Target, an archaeal PIN domain-containing protein (possibly a single domain of it): MKVNKVILDTNALLIPGKKGGRDIFSDLEHFLGSYDALIPSFVADEVRKLSETGRGQTKTAAKLALNQIIPKARLVEVDKGQRTVDSAILAFAQKSGAYVYTNDRGLRDRAKKRNILTIYISQKKYPKKSRHPKA

Starting design, a 94-residue minibinder: QLEIVLEDGRFVLSGPSEKALDQLIERARRNGNYEGLEQLANNREYALERRSDLSPEERERRERSYERVERAYERWRRENLSPEEREERERRRQ

Structure prediction before any mutation:
Amino acid sequence: MKVNKVILDTNALLIPGKKGGRDIFSDLEHFLGSYDALIPSFVADEVRKLSETGRGQTKTAAKLALNQIIPKARLVEVDKGQRTVDSAILAFAQKSGAYVYTNDRGLRDRAKKRNILTIYISQKKYPKKSRHPKA
Amino acid sequence: QLEIVLEDGRFVLSGPSEKALDQLIERARRNGNYEGLEQLANNREYALERRSDLSPEERERRERSYERVERAYERWRRENLSPEEREERERRRQ
């Protein structure tokens, strides 16, 4: 039986360790049911770099991701070659048929142009409250 | 362009294209996994009726997308669930 696949980008991996962070695996399970969370090796490399050279909450979140988040997912060796990280993620998603889980607006826009399905978390803390401008 | 958004604890569709929606439905069919379509269908009211800031065009696009999601999910229920199972899931959607 085939299961859904989800590629986690660098920003997604930092979500659990930031203030107000969420359990991204539980969120994904609620939508996808059974699924494989995939981390391209070049994304893990980015997280490692942030854990060493980052600042503030980003550095702390990167260390948490290395130690507690990435081990819960499936690390996949992927040759980025000369591509940018974003281009390599999109190429891998097209090849594997995976969703891309990212809060990065630029990556989402590029994925949409290629008809790659994306999932992201809105950072709005208050509900759907509409503004009530006077008509 | 289809995005699946987790917003205030609810999965909703934002800005879907026909091709991307076709992919979402086909993946559900191929994987035998309709949880995502169920979640989206359950959140229709939130996605449409609580979003007074949607333009008329965006609201119409969302409505069409949700109609397709609901039809796909209803078809799956009829083809795969017994009458008792369908009644149980309907109660859970309330």

The site centred on the target strand from Thr118 to Ile121 and a hydrophobic patch formed by target Phe31, Tyr99 and Ile119, with charged and polar residues around the rim. The binder's first strand paired with that target strand, while its second strand and first two helices covered the neighbouring surface.

All structures here were computed, and every effect on binding reflects a calculated interface score rather than a measurement. Each trial was built on and compared with the reference, meaning the best design up to then.

## Trial 1: Leu6Val + Glu7Asn

Leu6Val + Glu7Asn was predicted to diminish binding greatly. In the binder's first strand, Leu6 had lain against target Arg22, Asp27 and Ile121 and made backbone hydrogen bonds with Tyr120 and Ser122. Binder Glu7 had touched target Ser122. The variant could not be placed reliably, so poor reach by the shorter side chains is only a guess.

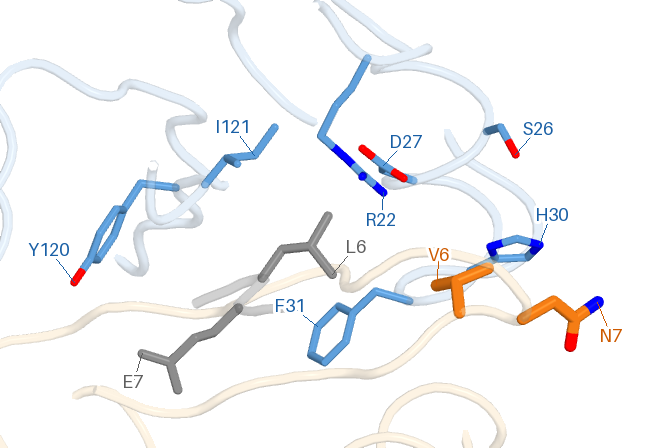
Leu6Val + Glu7Asn laid onto the earlier pose, with old side chains gray, new ones orange and target residues, including Arg22, Asp27 and Ile121, blue. These views use one predicted model apiece and draw its polar contacts as dashes; some don't hold up in repeat predictions, and the text doesn't count them.

## Trial 2: Asn31Ser

Asn31Ser was superior by the score and became the reference. In the binder's first helix, Asn31 had contacted target Lys2 and hydrogen-bonded to Asn4, whereas serine only grazed them. Binder Arg30 gained a backbone hydrogen bond with target Lys2, and binder Gln23 reached target Leu117. The smaller side chain may have let the helix settle closer.

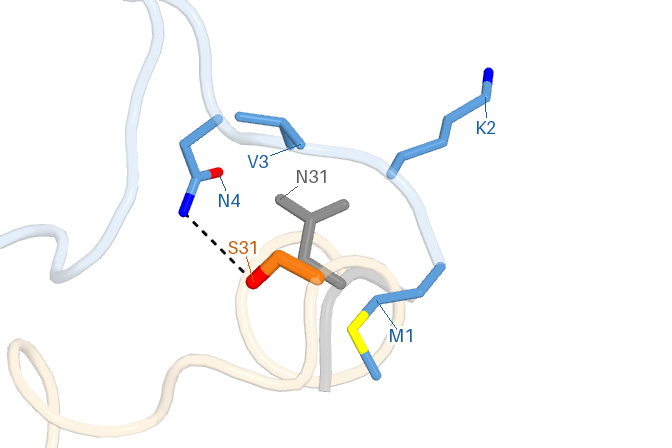
Asn31Ser beside target Met1, Lys2, Val3 and Asn4.

## Trial 3: Gly36Ala + Asp53His

With Gly36Ala + Asp53His, the modelled interface deteriorated. Ala36, in the binder's second helix, kept glycine's backbone hydrogen bond to target Phe31 and added packing there, but binder Leu24 lost touch with Phe31. In a binder loop, Asp53 had skimmed target Tyr126, while histidine found no steady partner. This trial could not separate the two effects.

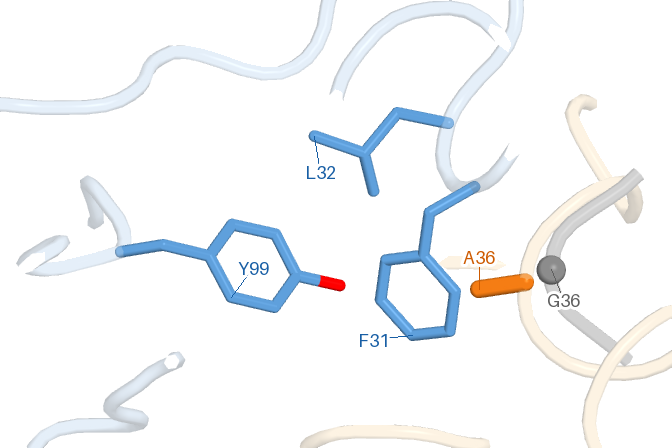
Gly36Ala with target Phe31, Leu32 and Tyr99.

## Trial 4: Asp53His

Asp53His alone gave much lower predicted affinity. The faint contact with target Tyr126 vanished and the binder shifted, with its Glu3, Lys19 and Arg27 losing packing against target Arg108, Asn115 and Leu117, respectively. The local contacts do not explain why so peripheral a residue had this effect.

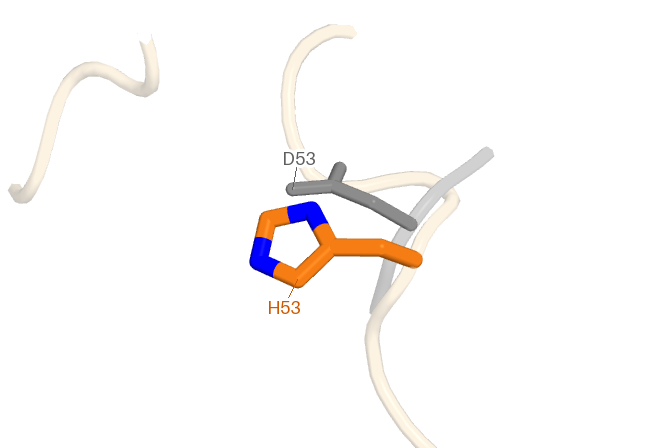
Asp53His, with the old binder laid onto the new pose and no target residue near enough to draw.

## Trial 5: Gly36Phe + Leu40Val

Gly36Phe + Leu40Val was far inferior by the score. Both positions in the binder's second helix had met target Phe31, Gly36 through its backbone and Leu40 through packing. No dependable pose emerged. An aromatic ring may not have fitted where glycine sat, or valine may have been too short to replace leucine.

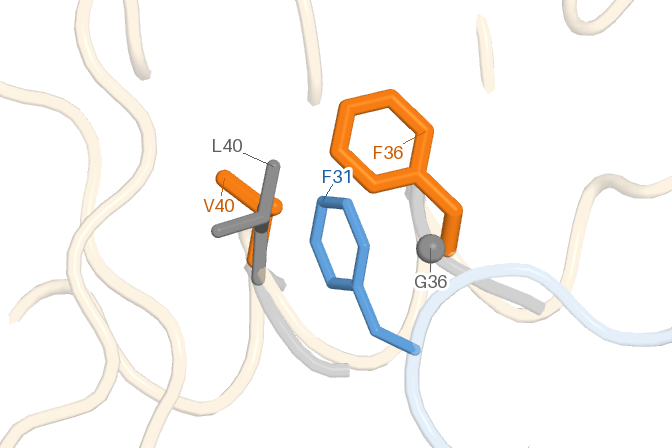
Gly36Phe + Leu40Val next to target Phe31.

## Trial 6: Leu40Phe

Leu40Phe was predicted to be severely damaging. The new ring still touched target Phe31, but binder Leu24 no longer did, and binder Arg30 lost its backbone bond to target Lys2. The extra bulk probably disturbed neighbouring packing, even though the position stayed hydrophobic.

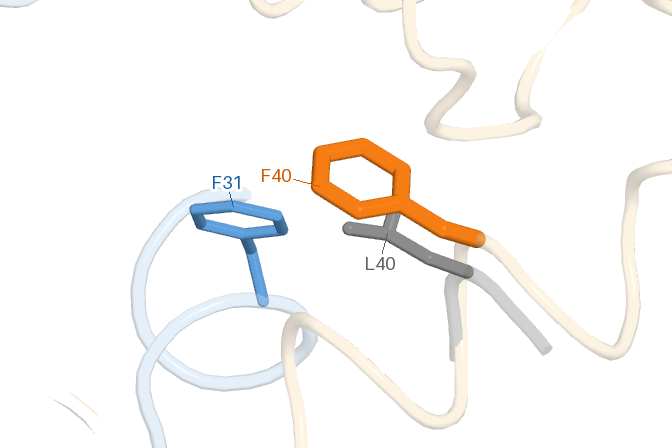
Leu40Phe and target Phe31.

## Trial 7: Leu2Met + Phe11Trp

Leu2Met + Phe11Trp was predicted to boost binding, and both joined Asn31Ser in the reference. On the binder's second strand, Phe11 had contacted target Asp27, His30 and Phe31. Tryptophan traded His30 for Ile119 and hydrogen-bonded to the Asp27 backbone, which an indole NH can do and a phenyl ring cannot.

Binder Met2 merely brushed target Lys112 and Leu117, where leucine had made no lasting contact. Tryptophan is thus the likelier contributor, although neither substitution was tested alone.

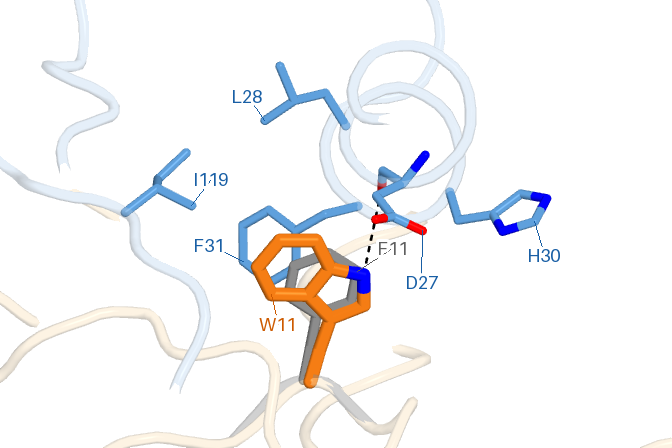
Phe11Trp among target Asp27, His30, Phe31 and Ile119.

## Trial 8: Arg27Ser

Arg27Ser made the modelled interface deteriorate sharply. From the binder's first helix, arginine had stretched across target Tyr99 and Leu117 and hydrogen-bonded to the Gly97 backbone. Serine lost all of this and bonded to target Asn4 instead, while binder Ser31 lost the bond it had by then formed with Asn4. Serine was probably too short to cover this edge of the patch.

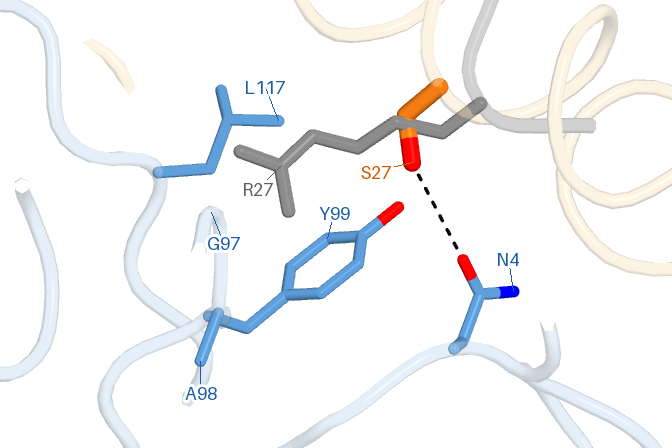
Arg27Ser with target Asn4, Gly97, Tyr99 and Leu117.

## Trial 9: Ile4Leu + Glu88Arg

Predicted affinity was far lower for Ile4Leu + Glu88Arg. Binder Ile4 had nestled against target Phe31, Tyr99 and Ile119 while its backbone paired with Thr118 and Tyr120. Leucine lost Tyr99 and the pairing, and the binder moved. Position 88, in the binder's fourth helix, had no steady target contact before or after. That suggests, without proving, that strand-favoring, beta-branched isoleucine mattered.

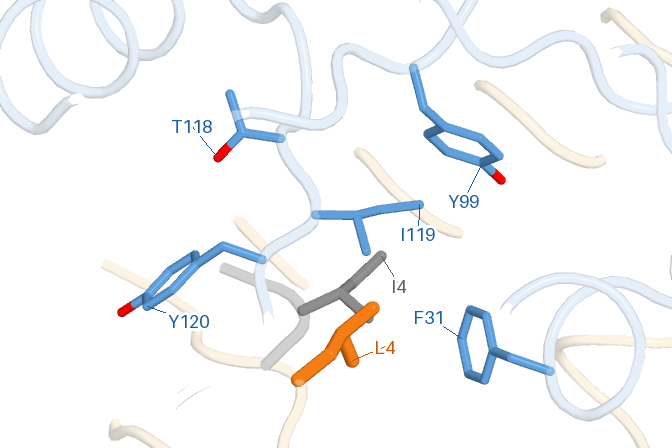
Ile4Leu amid target Phe31, Tyr99, Thr118, Ile119 and Tyr120.

## Trial 10: Glu35Ser + Asp53His

Glu35Ser + Asp53His was predicted to be tolerated, but brought no gain and was not kept. In the binder's second helix, Glu35 had rested on target Gly33, and serine instead hydrogen-bonded to the target His30 backbone, perhaps an even exchange. Binder position 53 had no stable partner with either residue.

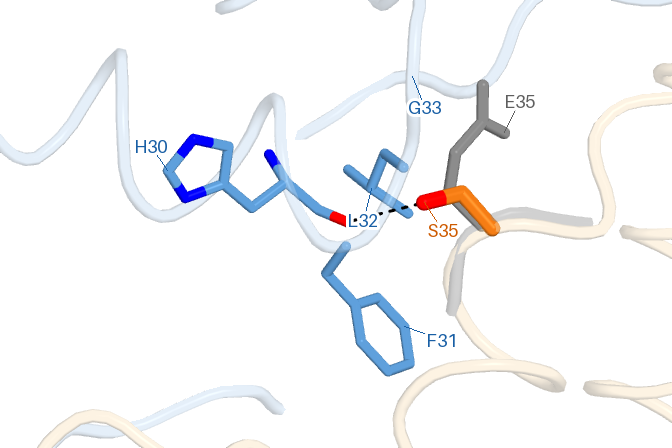
Glu35Ser near target His30, Phe31, Leu32 and Gly33.

## Trial 11: Asp53His

Asp53His, now alone on the newer reference, left predicted affinity about unchanged and was not adopted. Histidine grazed target Tyr126, where aspartate had no steady contact. The large penalty in trial 4 therefore seems to have depended on that earlier sequence or its modelled pose.

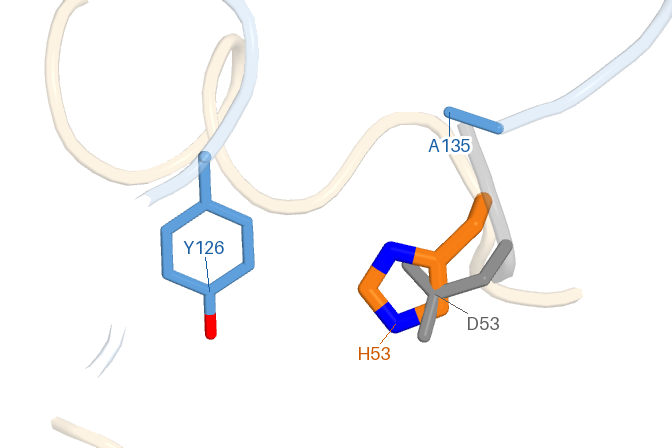
Asp53His with target Tyr126 and Ala135.

## Trial 12: Ser31Glu

Ser31Glu was predicted to diminish binding substantially. Serine's hydrogen bond to target Asn4 disappeared, and glutamate leaned on target Lys2 without forming a salt bridge. Binder Asn33 also lost its bond to the target Ser34 backbone. Together with trial 2, this suggests that small size counted for more here than complementary charge.

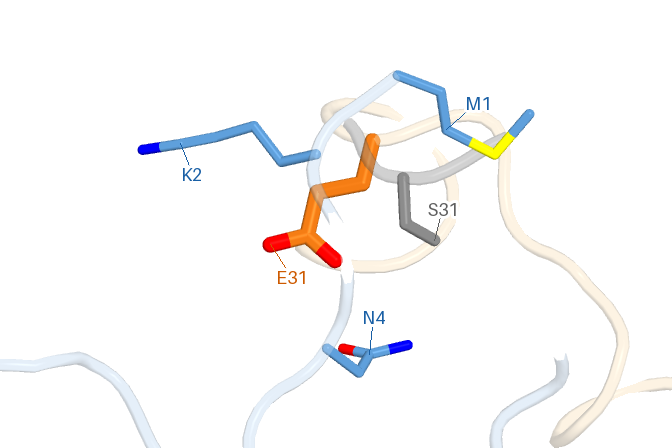
Ser31Glu beside target Met1, Lys2 and Asn4.

## Trial 13: Val5Leu + Arg27Tyr

By the score, Val5Leu + Arg27Tyr was greatly inferior. Binder Val5 had sat against target Tyr120 and Ser122, and binder Arg27 against target Tyr99 and Leu117. The new complex was too uncertain to interpret. A weaker strand preference at position 5 or a bulky, rigid ring at position 27 could have been responsible.

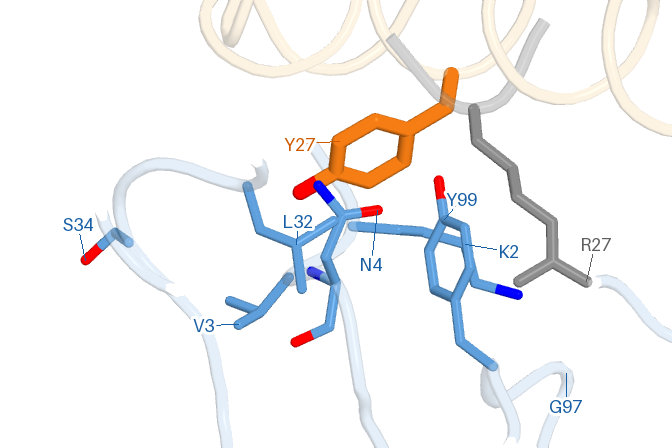
Arg27Tyr laid onto the earlier pose, near target Asn4, Gly97 and Tyr99.

## Trial 14: Arg30Glu

Arg30Glu was roughly neutral by the score, so the reference stood. This residue in the binder's first helix kept its backbone hydrogen bond with target Lys2, and glutamate added packing against that lysine. A main-chain interaction needs no particular side chain, which may explain why reversing the charge mattered so little.

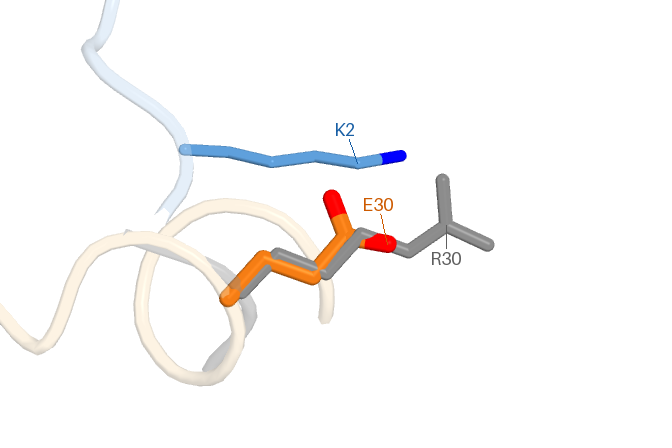
Arg30Glu and target Lys2.

## Trial 15: Ile4Arg + Ala20Ile

Ile4Arg + Ala20Ile was predicted to be highly damaging. Binder Ile4 had occupied the hydrophobic patch, while Ala20, in the binder's first helix, had scarcely reached target Leu117. The variant had no trustworthy placement. Burying a charge among target Phe31, Tyr99 and Ile119 is a plausible cause, though crowding at position 20 cannot be excluded.

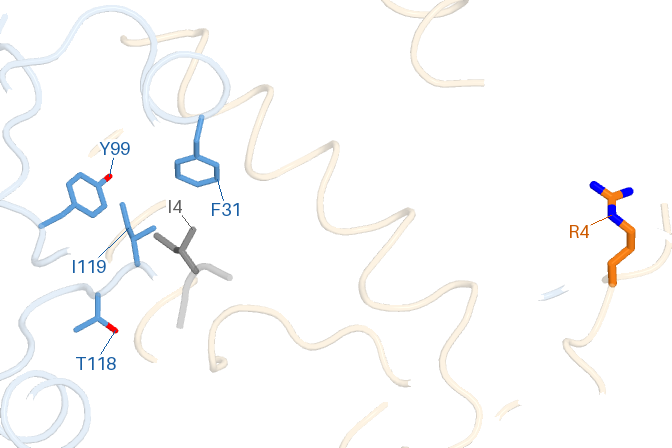
Ile4Arg laid onto the earlier pose, with target Phe31, Tyr99, Thr118 and Ile119.

## Trial 16: Val5Ala + Gly9Ala

Val5Ala + Gly9Ala lowered predicted affinity steeply. Binder Val5 had contacted target Tyr120 and Ser122, whereas Gly9 lay in a binder loop with no steady target contact. Without a reliable pose, the cause stayed open: alanine offers less surface and strand preference than valine, and it also restricts turns that glycine allows.

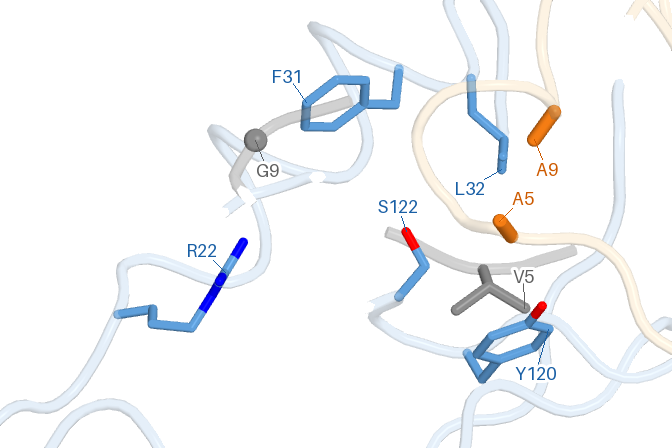
Val5Ala + Gly9Ala with target residues including Arg22, Tyr120 and Ser122.

## Trial 17: Gly36Ala

Gly36Ala by itself was inferior by the score. As in trial 3, alanine retained the backbone bond to target Phe31 and pressed against that residue, while binder Leu24 lost contact with it. New contacts from binder Gln39 to target His30 and Phe31 did not compensate. Even a methyl group apparently altered how the helices sat around Phe31.

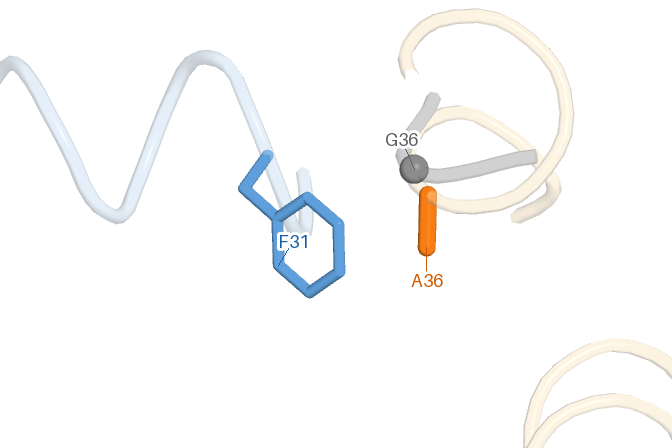
Gly36Ala next to target Phe31.

## Trial 18: Glu3Asp + Arg27His

With Glu3Asp + Arg27His, the modelled interface held about level, and the reference was retained. Binder Glu3 had formed salt bridges with target Arg108 and Lys112. The shorter aspartate kept the Arg108 bridge, hydrogen-bonded to target Thr118 and no longer sat near the like charge of Asp109.

Binder His27 lost target Gly97 and Leu117 but, unlike serine, stayed on Tyr99. That contact may be the important one, although the substitutions could also have offset each other.

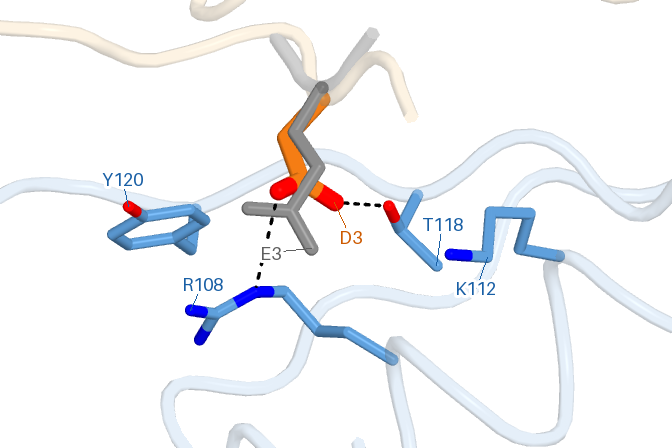
Glu3Asp among target Arg108, Lys112, Thr118 and Tyr120.

## Trial 19: Glu7Gln

Glu7Gln made no appreciable difference to predicted binding and was not carried forward. On the binder's first strand, glutamine touched target Ser122 and Tyr126 just as glutamate had, suggesting that the negative charge was dispensable.

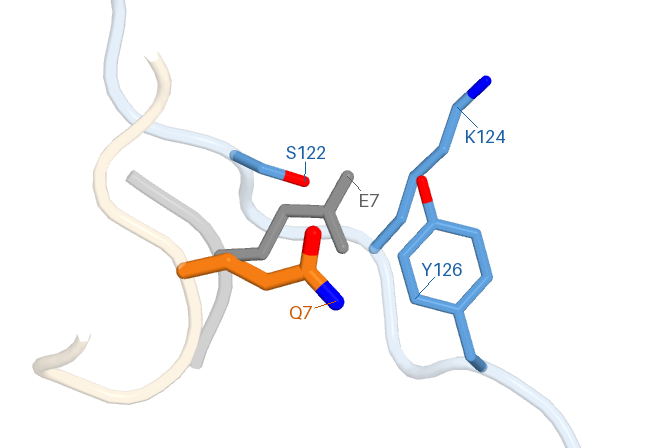
Glu7Gln near target Ser122, Lys124 and Tyr126.

## The final design and the target's preferences

The best design came from trial 7 and carried Leu2Met + Phe11Trp + Asn31Ser. It was far superior to the start by the score, and its interface was confidently predicted.

Final sequence: QMEIVLEDGRWVLSGPSEKALDQLIERARRSGNYEGLEQLANNREYALERRSDLSPEERERRERSYERVERAYERWRRENLSPEEREERERRRQ

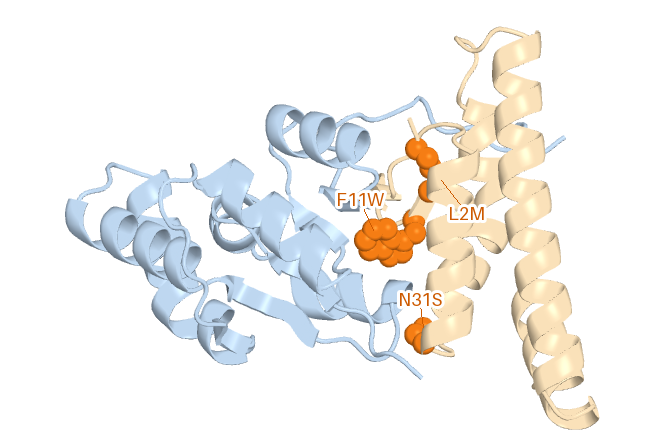
The whole final complex, with the target pale blue, the binder pale orange and side chains that differ from the start as orange spheres.

The predictions favored a binder strand paired with target Thr118, Tyr120 and Ser122, with binder Ile4 in the hydrophobic patch and Val5 and Leu6 alongside. Every variant altering those three fared far worse, though each carried a second substitution. Tryptophan at binder position 11, tested together with Met2, offered both hydrophobic surface and a hydrogen bond to the target Asp27 backbone.

In the binder's helices, the models favored a close fit around target Phe31: glycine at 36, leucine at 40 and Leu24 still in contact. They also preferred a small serine at 31 and a residue at 27 that covered target Tyr99, either arginine or possibly histidine. An acidic residue at binder position 3 complemented target Arg108, while charge mattered little at 7 and 30.

The predictions argue against adding bulk at binder positions 31, 36 or 40, cutting position 27 back to serine, or disturbing the hydrophobic residues of the paired strand.